Editing a nanobody against GABA receptor-associated protein-like 1

The binder covered a stretch of target surface where beta strands meet neighbouring helices, mixing hydrophobic side chains with lysine and arginine. The target was gamma-aminobutyric acid receptor-associated protein-like 1 from Osteoglossocephalai, and the binder was a 125-residue nanobody. Every structure and binding effect described here was computed rather than measured.

Target sequence: MSSQYQRSVPVEVRRAEGERVRAKHPDKIPIIVERAQRSRAPELDKKKYLVPSDLTVGQLCFLIRQRVSLRPEEALFFFVNNSLPPSSSPLSAVYEEHHEEDLFLYMTYSNESVYGA

Starting nanobody: EVQLVESGGGVVQPGGSLRLSCAASGFLSDLYKMYWYRQAAGIERELIAAIKDDDNIKYVDSVKGRFTISRDNSENTMYLQMNSLRAEDTGLYYCARRKKDIEDLDKPGPDPLSWGQGTLVTVSS

Backbone model:
């Protein structure tokens, strides 16, 4: 399943940007964050982010929740390759395992713990 | 969110010593630099020391050899040992750390600093 960003931007453009960003900011990770198609969570106004590599998945979730304006009782789950990475995982480890050929890490968020729900 | 609280300031005679502490709440990591700044009355804050880890320490010339910065991440605390204090060292001393956040990839820039409230050091006879 391809991301909305991947469908709208050619791979050579995405790869050139990923290579430039990784070279200029080796301590940070370029990510694409999109809402799952069937999620009821609010959509972010931006998709492309640069994040410190030592953030955990849980810390990223906390920061994204602030941008989405979720209430404290509302759940938010992050998916990489249709799986929930552990919240304690450093983004550097998730990136090394799951980045795409364009050097971006692709993540989807949902209000439900099952991808595509 | 990191909160920073400085302590250890006081009144000391020229030639004396003080040890400042900066206690951090929240996330503290040696991947992020921490800083000491000072501000004399009527002057902009000036950077005086920076530390990332034991191998990455910098001082401004006016404090080299007199001040020693250190950090203990197990205690979430940074220190500034100030020796051979002079009247011109009088001022409000702040600790600072880079604020950890995500940024728009199209508008990258240095993260803003998080500041403590300061601790006053007065060097007078």
């Amino acid at each position: 399943m391809s991301s909305q960003y991947q469908r709208s931007v050619p791979v050579e453009v995405r790869r050139a940007e990923g290579e430039r960003v990784r070279a200029k900011h080796p301590d940070k990770i370029p990510i694409i964050v999109e809402r799952a198609q069937r999620s009821r969570a609010p959509e972010l106004d931006k998709k492309k982010y640069l994040v410190p590599s030592d953030l955990t998945v849980g810390q990223l979730c906390f920061l994204i929740r602030q941008r989405v304006s979720l209430r404290p009782e509302e759940a938010l789950f992050f998916f990489v390759n249709n799986s929930l990475p552990p919240s304690s995982s450093p983004l550097s480890a998730v990136y090394e395992e799951h980045h795409e050929e364009d050097l971006f890490l692709y993540m989807t968020y949902s209000n439900e713990s099952v991808y595509g729900a | 969110e990191v909160q920073l609280v400085e302590s250890g300031g006081g009144v000391v005679q020229p030639g004396g010593s003080l040890r400042l502490s900066c206690a951090a709440s929240g996330f503290l990591s040696d991947l992020y630099k921490m800083y000491w700044y000072r501000q004399a009355a009527g002057i902009e804050r000036e950077l005086i020391a920076a530390i990332k880890d034991d191998d990455n320490i910098k001082y401004v010339d006016s404090v080299k050899g007199r001040f020693t910065i250190s950090r203990d991440n197990s205690e979430n605390t940074m220190y500034l040992q100030m020796n051979s204090l002079r009247a011109e060292d009088t001022g409000l001393y702040y600790c600072a750390r880079r604020k950890k956040d995500i940024e728009d990839l199209d508008k990258p820039g240095p993260d803003p600093l998080s500041w403590g409230q300061g601790t006053l050091v007065t060097v007078s006879s």

Residues are numbered sequentially along each chain, without an antibody scheme. The starting interface was formed by CDR3, the nanobody's third variable loop. Its Ile102 lay against target Tyr49, Val51, Leu63, Ile64 and Arg67, while its Glu103 and Leu105 made backbone hydrogen bonds with target Leu50 and Lys48, respectively. Each variant was made from, and compared with, the best design so far, called the incumbent.

1. The p.Asp104Gln/p.Leu105Arg variant was predicted to engage the target less strongly than the incumbent. Binder Asp104 had formed a salt bridge with target Lys46, and binder Leu105 had nestled among target Val21, Pro30, Tyr49 and Phe104. The variant could not be placed reliably. Arginine probably suited that hydrophobic pocket poorly, although losing the acid may also have mattered.

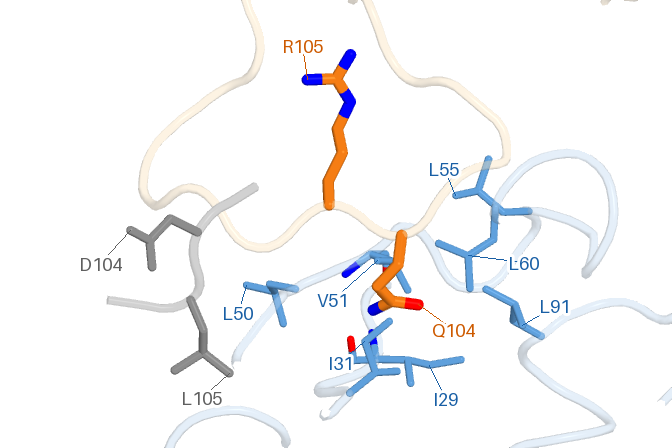
Edits p.Asp104Gln/p.Leu105Arg overlaid on the earlier pose, with old side chains gray, new ones orange and target residues, including Leu50, Val51 and Leu55, blue. Throughout, dashed lines are the polar contacts of just the one model drawn; some don't hold up in repeat predictions, and the text doesn't count them.

2. The edits p.Leu31Asp/p.Leu105Phe left the predicted stability of the complex about unchanged. Binder position 31 made no lasting contact in either form. Binder Phe105 kept the leucine's contacts and backbone bond and also reached target Leu50, suggesting that the pocket could accept a larger hydrophobic group. The incumbent was retained.

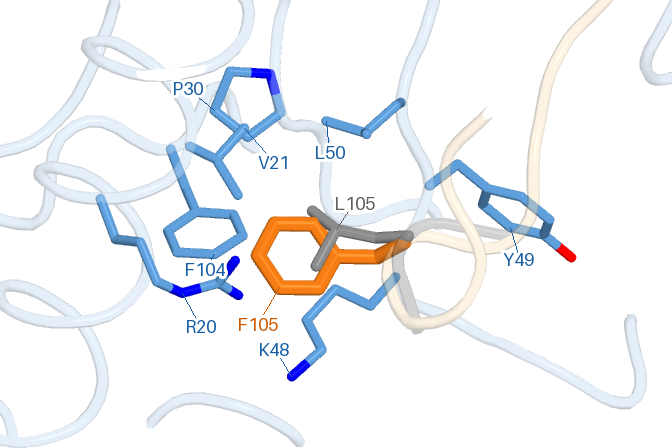
Edit p.Leu105Phe among target Val21, Pro30, Tyr49, Leu50 and Phe104.

3. The pair p.Glu103Asn/p.Asp104Thr impaired predicted binding. The binder's two acids had formed salt bridges with target Lys28 and Lys46, respectively. No dependable pose emerged with the neutral replacements, perhaps because they no longer complemented this positively charged surface.

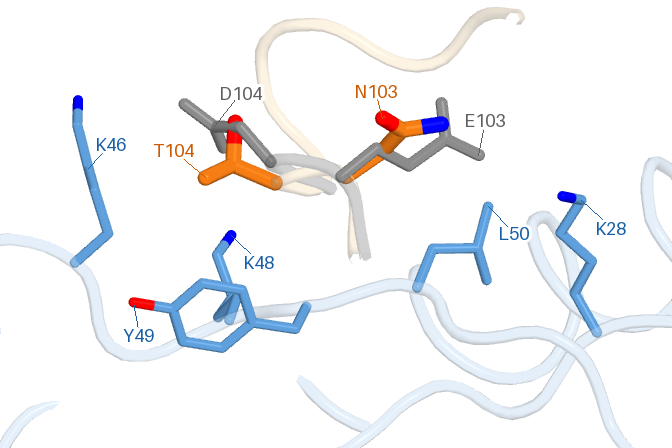
Edits p.Glu103Asn/p.Asp104Thr beside target Lys28, Lys46 and Leu50.

4. For p.Ile102His/p.Glu103Ser, the prediction was likely worse binding. Binder Ile102 had occupied the hydrophobic patch around target Val51 and Leu63, where a more polar histidine would plausibly fit less well. Serine also removed the charge facing target Lys28. The new contacts were uncertain, and the two effects could not be separated.

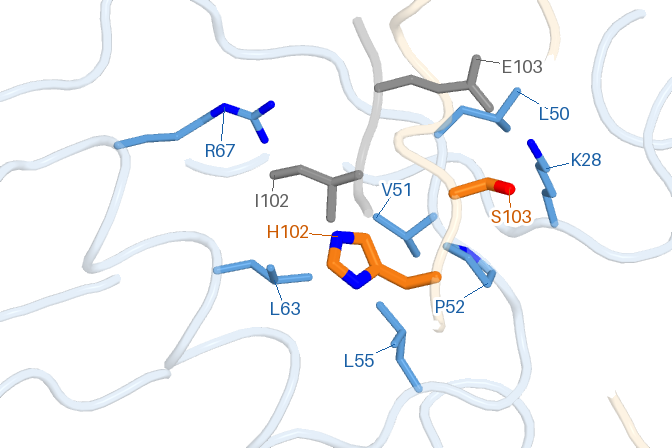
Edits p.Ile102His/p.Glu103Ser overlaid on the earlier pose, near target Lys28, Val51 and Leu63.

5. The computed outcome of p.Asp104Tyr/p.Gly109Trp was a loss of engagement. Tyrosine could not reproduce the salt bridge to target Lys46, and tryptophan replaced a binder glycine that had only grazed target Lys28. Lost charge or reduced loop flexibility might have been responsible, but the model was too uncertain to tell.

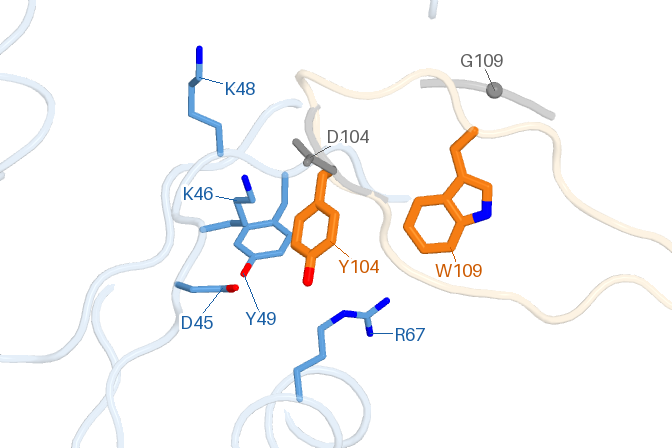
Edits p.Asp104Tyr/p.Gly109Trp with target Lys46, Lys48 and Tyr49.

6. For p.Asp106Phe/p.Asp111Gly, the predicted strength of binding shrank. Binder Asp106 and Asp111 had paired with target Lys48 and Lys28, although the former also lay near the like charge of target Glu17. The variant found no convincing placement, suggesting that any relief from repulsion did not repay the loss of the salt bridges.

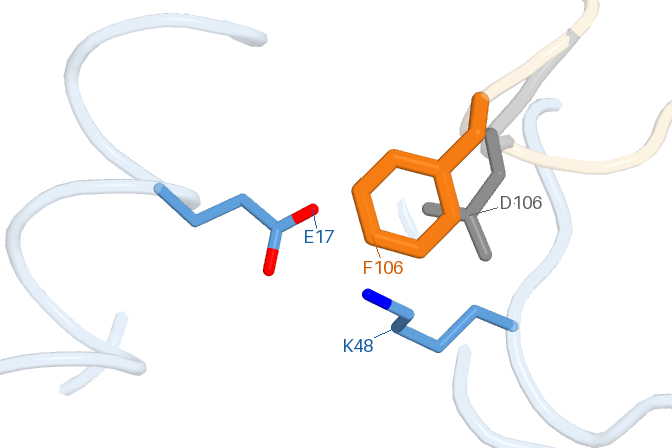
Edit p.Asp106Phe beside target Glu17 and Lys48.

7. The p.Ser29Phe/p.Lys52Ser variant engaged the target less strongly than the incumbent in the prediction. Neither binder residue, in CDR1 and CDR2 respectively, had touched the target consistently, and the variant's position was unresolved. The contacts did not explain this result.

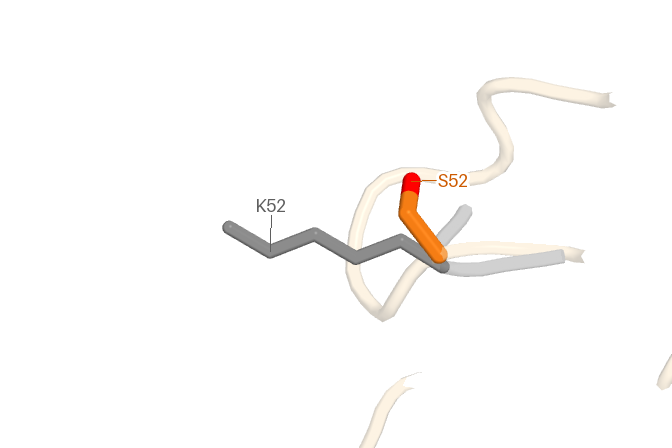
Edit p.Lys52Ser overlaid on the earlier pose, with no target residue near enough to draw.

8. The edits p.Lys100Leu/p.Glu103Pro destabilized the modelled complex. Binder Lys100 had rested on target Leu55, and binder Glu103 had bonded to the backbone of target Leu50. Proline lacks both an amide hydrogen and a charge, so it may have disrupted that pairing along with the salt bridge to target Lys28. No trustworthy pose was available to confirm this.

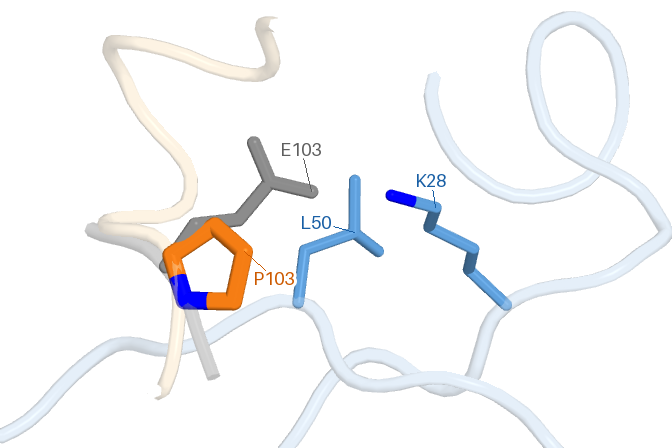
Edit p.Glu103Pro beside target Lys28 and Leu50.

9. The pair p.Leu31Tyr/p.Lys33Tyr improved predicted binding. Neither original CDR1 residue had held a steady contact. Now binder Tyr31 lay against target Gln59 and Phe62, binder Tyr33 hydrogen-bonded to target Asp54, and binder Asp30 gained a backbone hydrogen bond to target Gln59. Tyrosine offers both a broad ring and a hydroxyl, which apparently let CDR1 extend the interface. Both edits were carried forward.

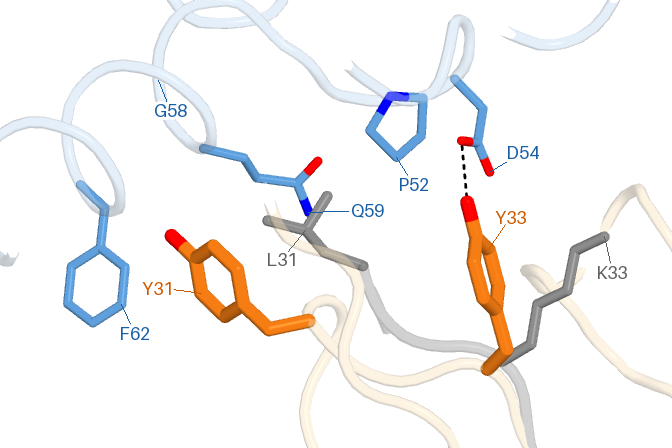
Edits p.Leu31Tyr/p.Lys33Tyr, with the binders superimposed, near target Asp54, Gln59 and Phe62.

10. For p.Tyr31Asp/p.Leu105Lys, the prediction was likely far worse binding. One edit removed the ring resting on target Phe62, and the other put a charge at the binder position facing target Val21 and Phe104. No reliable arrangement emerged. As in variant 1, the pocket appeared to disfavor a basic side chain, though neither variant tested this alone.

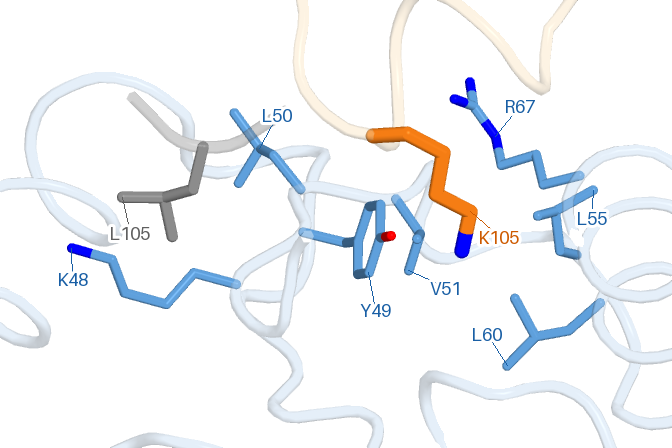
Edit p.Leu105Lys overlaid on the earlier pose, near target Lys48, Tyr49 and Leu50.

11. The computed outcome of p.Asp53Thr/p.Glu103Tyr was essentially no change in engagement. Threonine removed a binder charge lying near target Asp54. Binder Tyr103 kept the backbone bond to target Leu50 and packed against target Lys28 in place of the salt bridge, while binder Asp30 lost its bond to target Gln59. Gains and losses may have cancelled, and neither edit was kept.

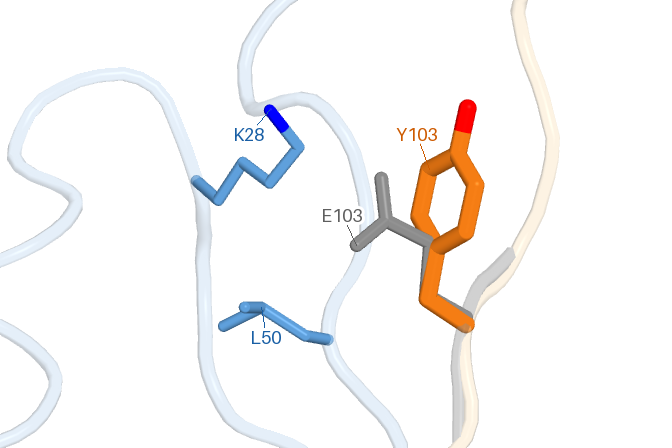
Edit p.Glu103Tyr beside target Lys28 and Leu50.

12. For p.Asp30Leu/p.Lys99Asn, the expected strength of binding shrank sharply. Binder Asp30 had made a backbone hydrogen bond to target Gln59, whereas binder Lys99 had merely brushed target Leu63 and Gln66. The variant had no well-defined pose, and these modest contacts did not account for so large a loss.

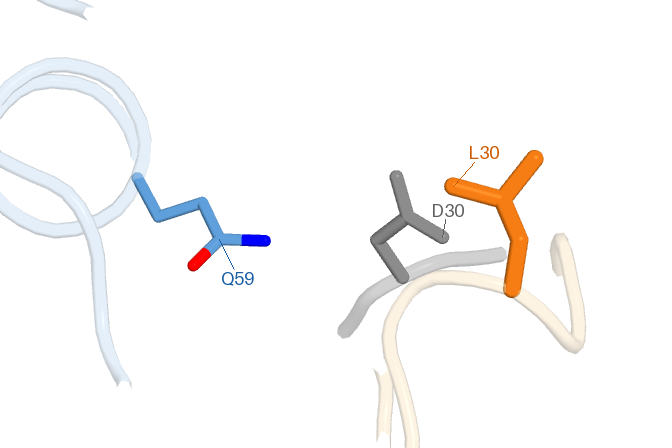
Edit p.Asp30Leu overlaid on the earlier pose, near target Gln59.

13. The p.Lys52Thr/p.Asp54Ser variant was predicted to engage the target more strongly than the incumbent. These CDR2 positions had lacked steady contacts, and even now binder Thr52 and Ser54 only skimmed target Asp54 and Gln59, respectively. The benefit was probably indirect: binder Asp53 gained a hydrogen bond to target Gln59, binder Tyr31 reached target Leu63, and binder Asp30 exchanged its backbone bond for packing against target Phe62. Both edits were carried forward.

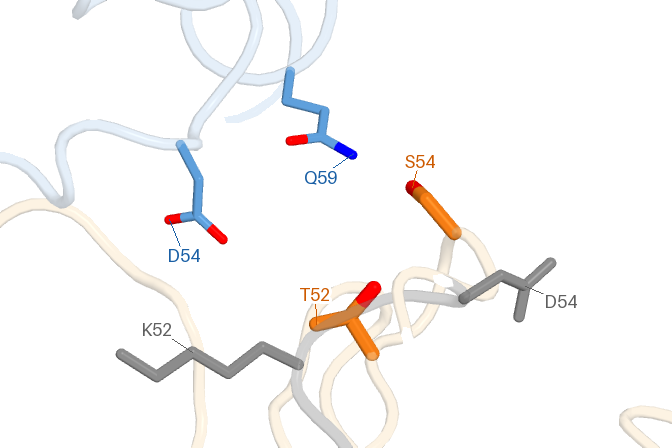
Edits p.Lys52Thr/p.Asp54Ser beside target Asp54 and Gln59.

14. The edits p.Asp53Lys/p.Asp104Asn greatly destabilized the modelled complex. Binder Lys53 lacked the hydrogen bond to target Gln59 and scarcely met target Asp27 and Asp54. Binder Asn104 still touched target Lys46, but without a salt bridge. Packing against target Pro52, Phe62 and Leu63 was also reduced, suggesting that the disturbance spread beyond the edited positions.

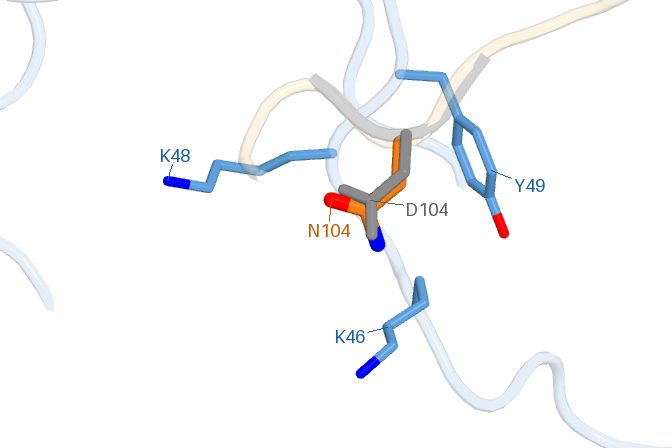
Edit p.Asp104Asn with target Lys46, Lys48 and Tyr49.

15. The pair p.Asp30Thr/p.Pro108Val improved predicted binding. Binder Thr30 preserved the contact with target Phe62, and binder Val108 settled against target Leu50, whereas the proline had made no steady contact. Binder Leu105 also gained target Leu50 while leaving target Pro30. Better coverage of that leucine, or a neutral residue beside the phenylalanine, could have explained the gain. Both edits were carried forward.

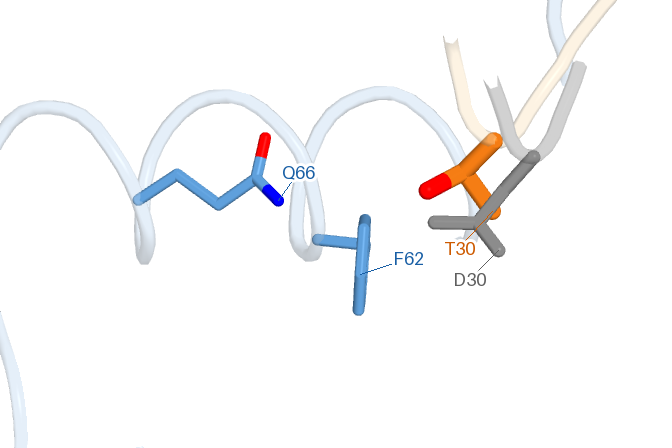
Edit p.Asp30Thr beside target Phe62 and Gln66.

16. For p.Asp53Thr/p.Glu103Tyr, the prediction this time was likely far worse binding, with no credible pose. The same edits had been neutral in variant 11, and binder Glu103 had the same partners as then. Binder Asp53, however, had since acquired its hydrogen bond to target Gln59, which may have made it costlier to replace. The effect of a pair of edits thus depended on the design receiving it.

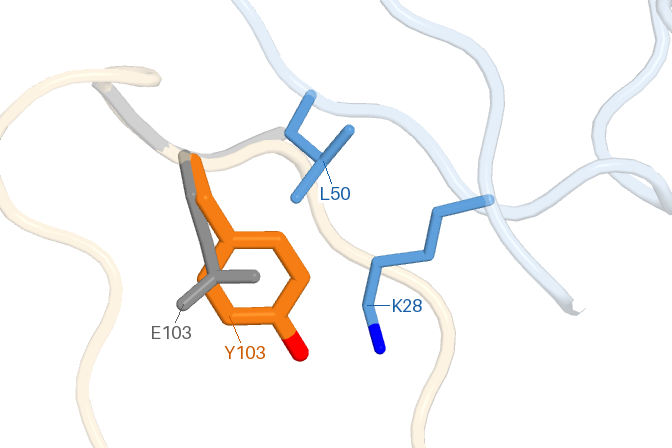
Edit p.Glu103Tyr with target Lys28 and Leu50.

17. The computed outcome of p.Lys100Ile/p.Glu103Tyr was a large loss of engagement. By now binder Lys100 lay along target Pro52 and Leu55 and formed a salt bridge with target Asp54. The variant could not be positioned with confidence. Giving up that charge pair together with the one at target Lys28 was a plausible cause.

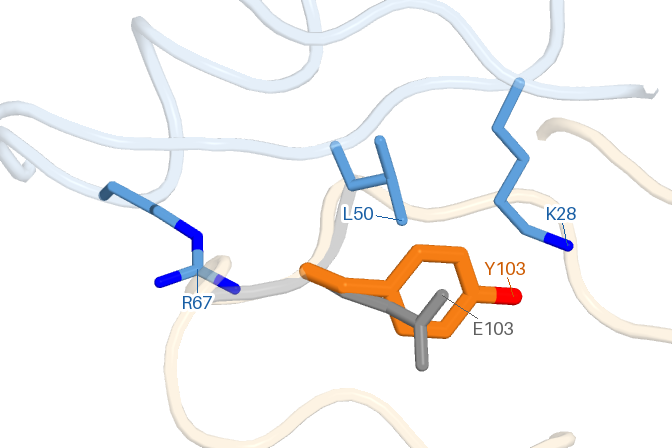
Edit p.Glu103Tyr with target Lys28, Leu50 and Arg67.

18. For p.Glu103Tyr/p.Leu105Pro, the predicted strength of binding fell steeply. Binder Tyr103 lost the salt bridge but kept its backbone bond and lay against target Lys28, Leu50 and Pro52. Binder Pro105 no longer reached target Val21, Leu50 or Phe104 and lost the backbone bond to target Lys48. Binder Val108 gained target His25, but binder Tyr31, Lys100 and Ile102 each lost some packing. Proline's short ring and missing amide hydrogen probably contributed, although the tyrosine may have shared responsibility.

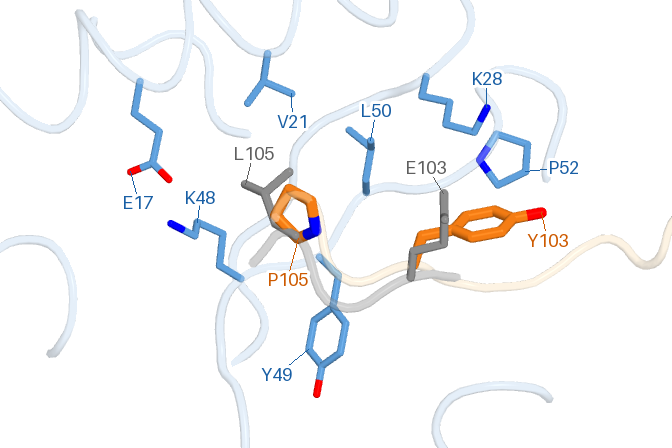
Edits p.Glu103Tyr/p.Leu105Pro among target Val21, Lys28, Lys48 and Leu50.

The best design overall was variant 15, carrying p.Asp30Thr/p.Leu31Tyr/p.Lys33Tyr/p.Lys52Thr/p.Asp54Ser/p.Pro108Val. It was predicted to bind far better than the starting nanobody, with moderate confidence in the modelled interface.

Final nanobody: EVQLVESGGGVVQPGGSLRLSCAASGFLSTYYYMYWYRQAAGIERELIAAITDSDNIKYVDSVKGRFTISRDNSENTMYLQMNSLRAEDTGLYYCARRKKDIEDLDKVGPDPLSWGQGTLVTVSS

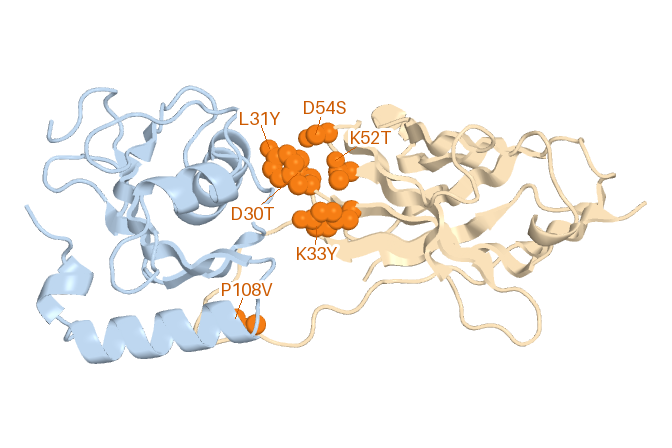
The whole final complex, with the target pale blue, the binder pale orange and side chains that differ from the start as orange spheres.

The predictions favored a binder anchored by CDR3, with hydrophobic Ile102 against target Val51 and Leu63, and leucine at binder position 105 against target Val21 and Phe104; phenylalanine was also tolerated at 105. They favored backbone pairing from binder positions 103 and 105, surrounded by complementary charges. In the final model, binder Lys100, Asp101, Glu103 and Asp106 paired with target Asp54, Arg67, Lys28 and Lys48, respectively, and binder Asp104 rested against target Lys46.

Beyond that core, the favored binder had tyrosines at 31 and 33 for packing and hydrogen bonding, small neutral polar residues at 30, 52 and 54, Asp53 bonded to target Gln59, and Val108 against target Leu50. Because edits came in pairs, these individual preferences remained inferences. On the same terms, the predictions argued against a basic residue at binder position 105, histidine at 102, proline at 103 or 105, and removing several of the CDR3 charges at once.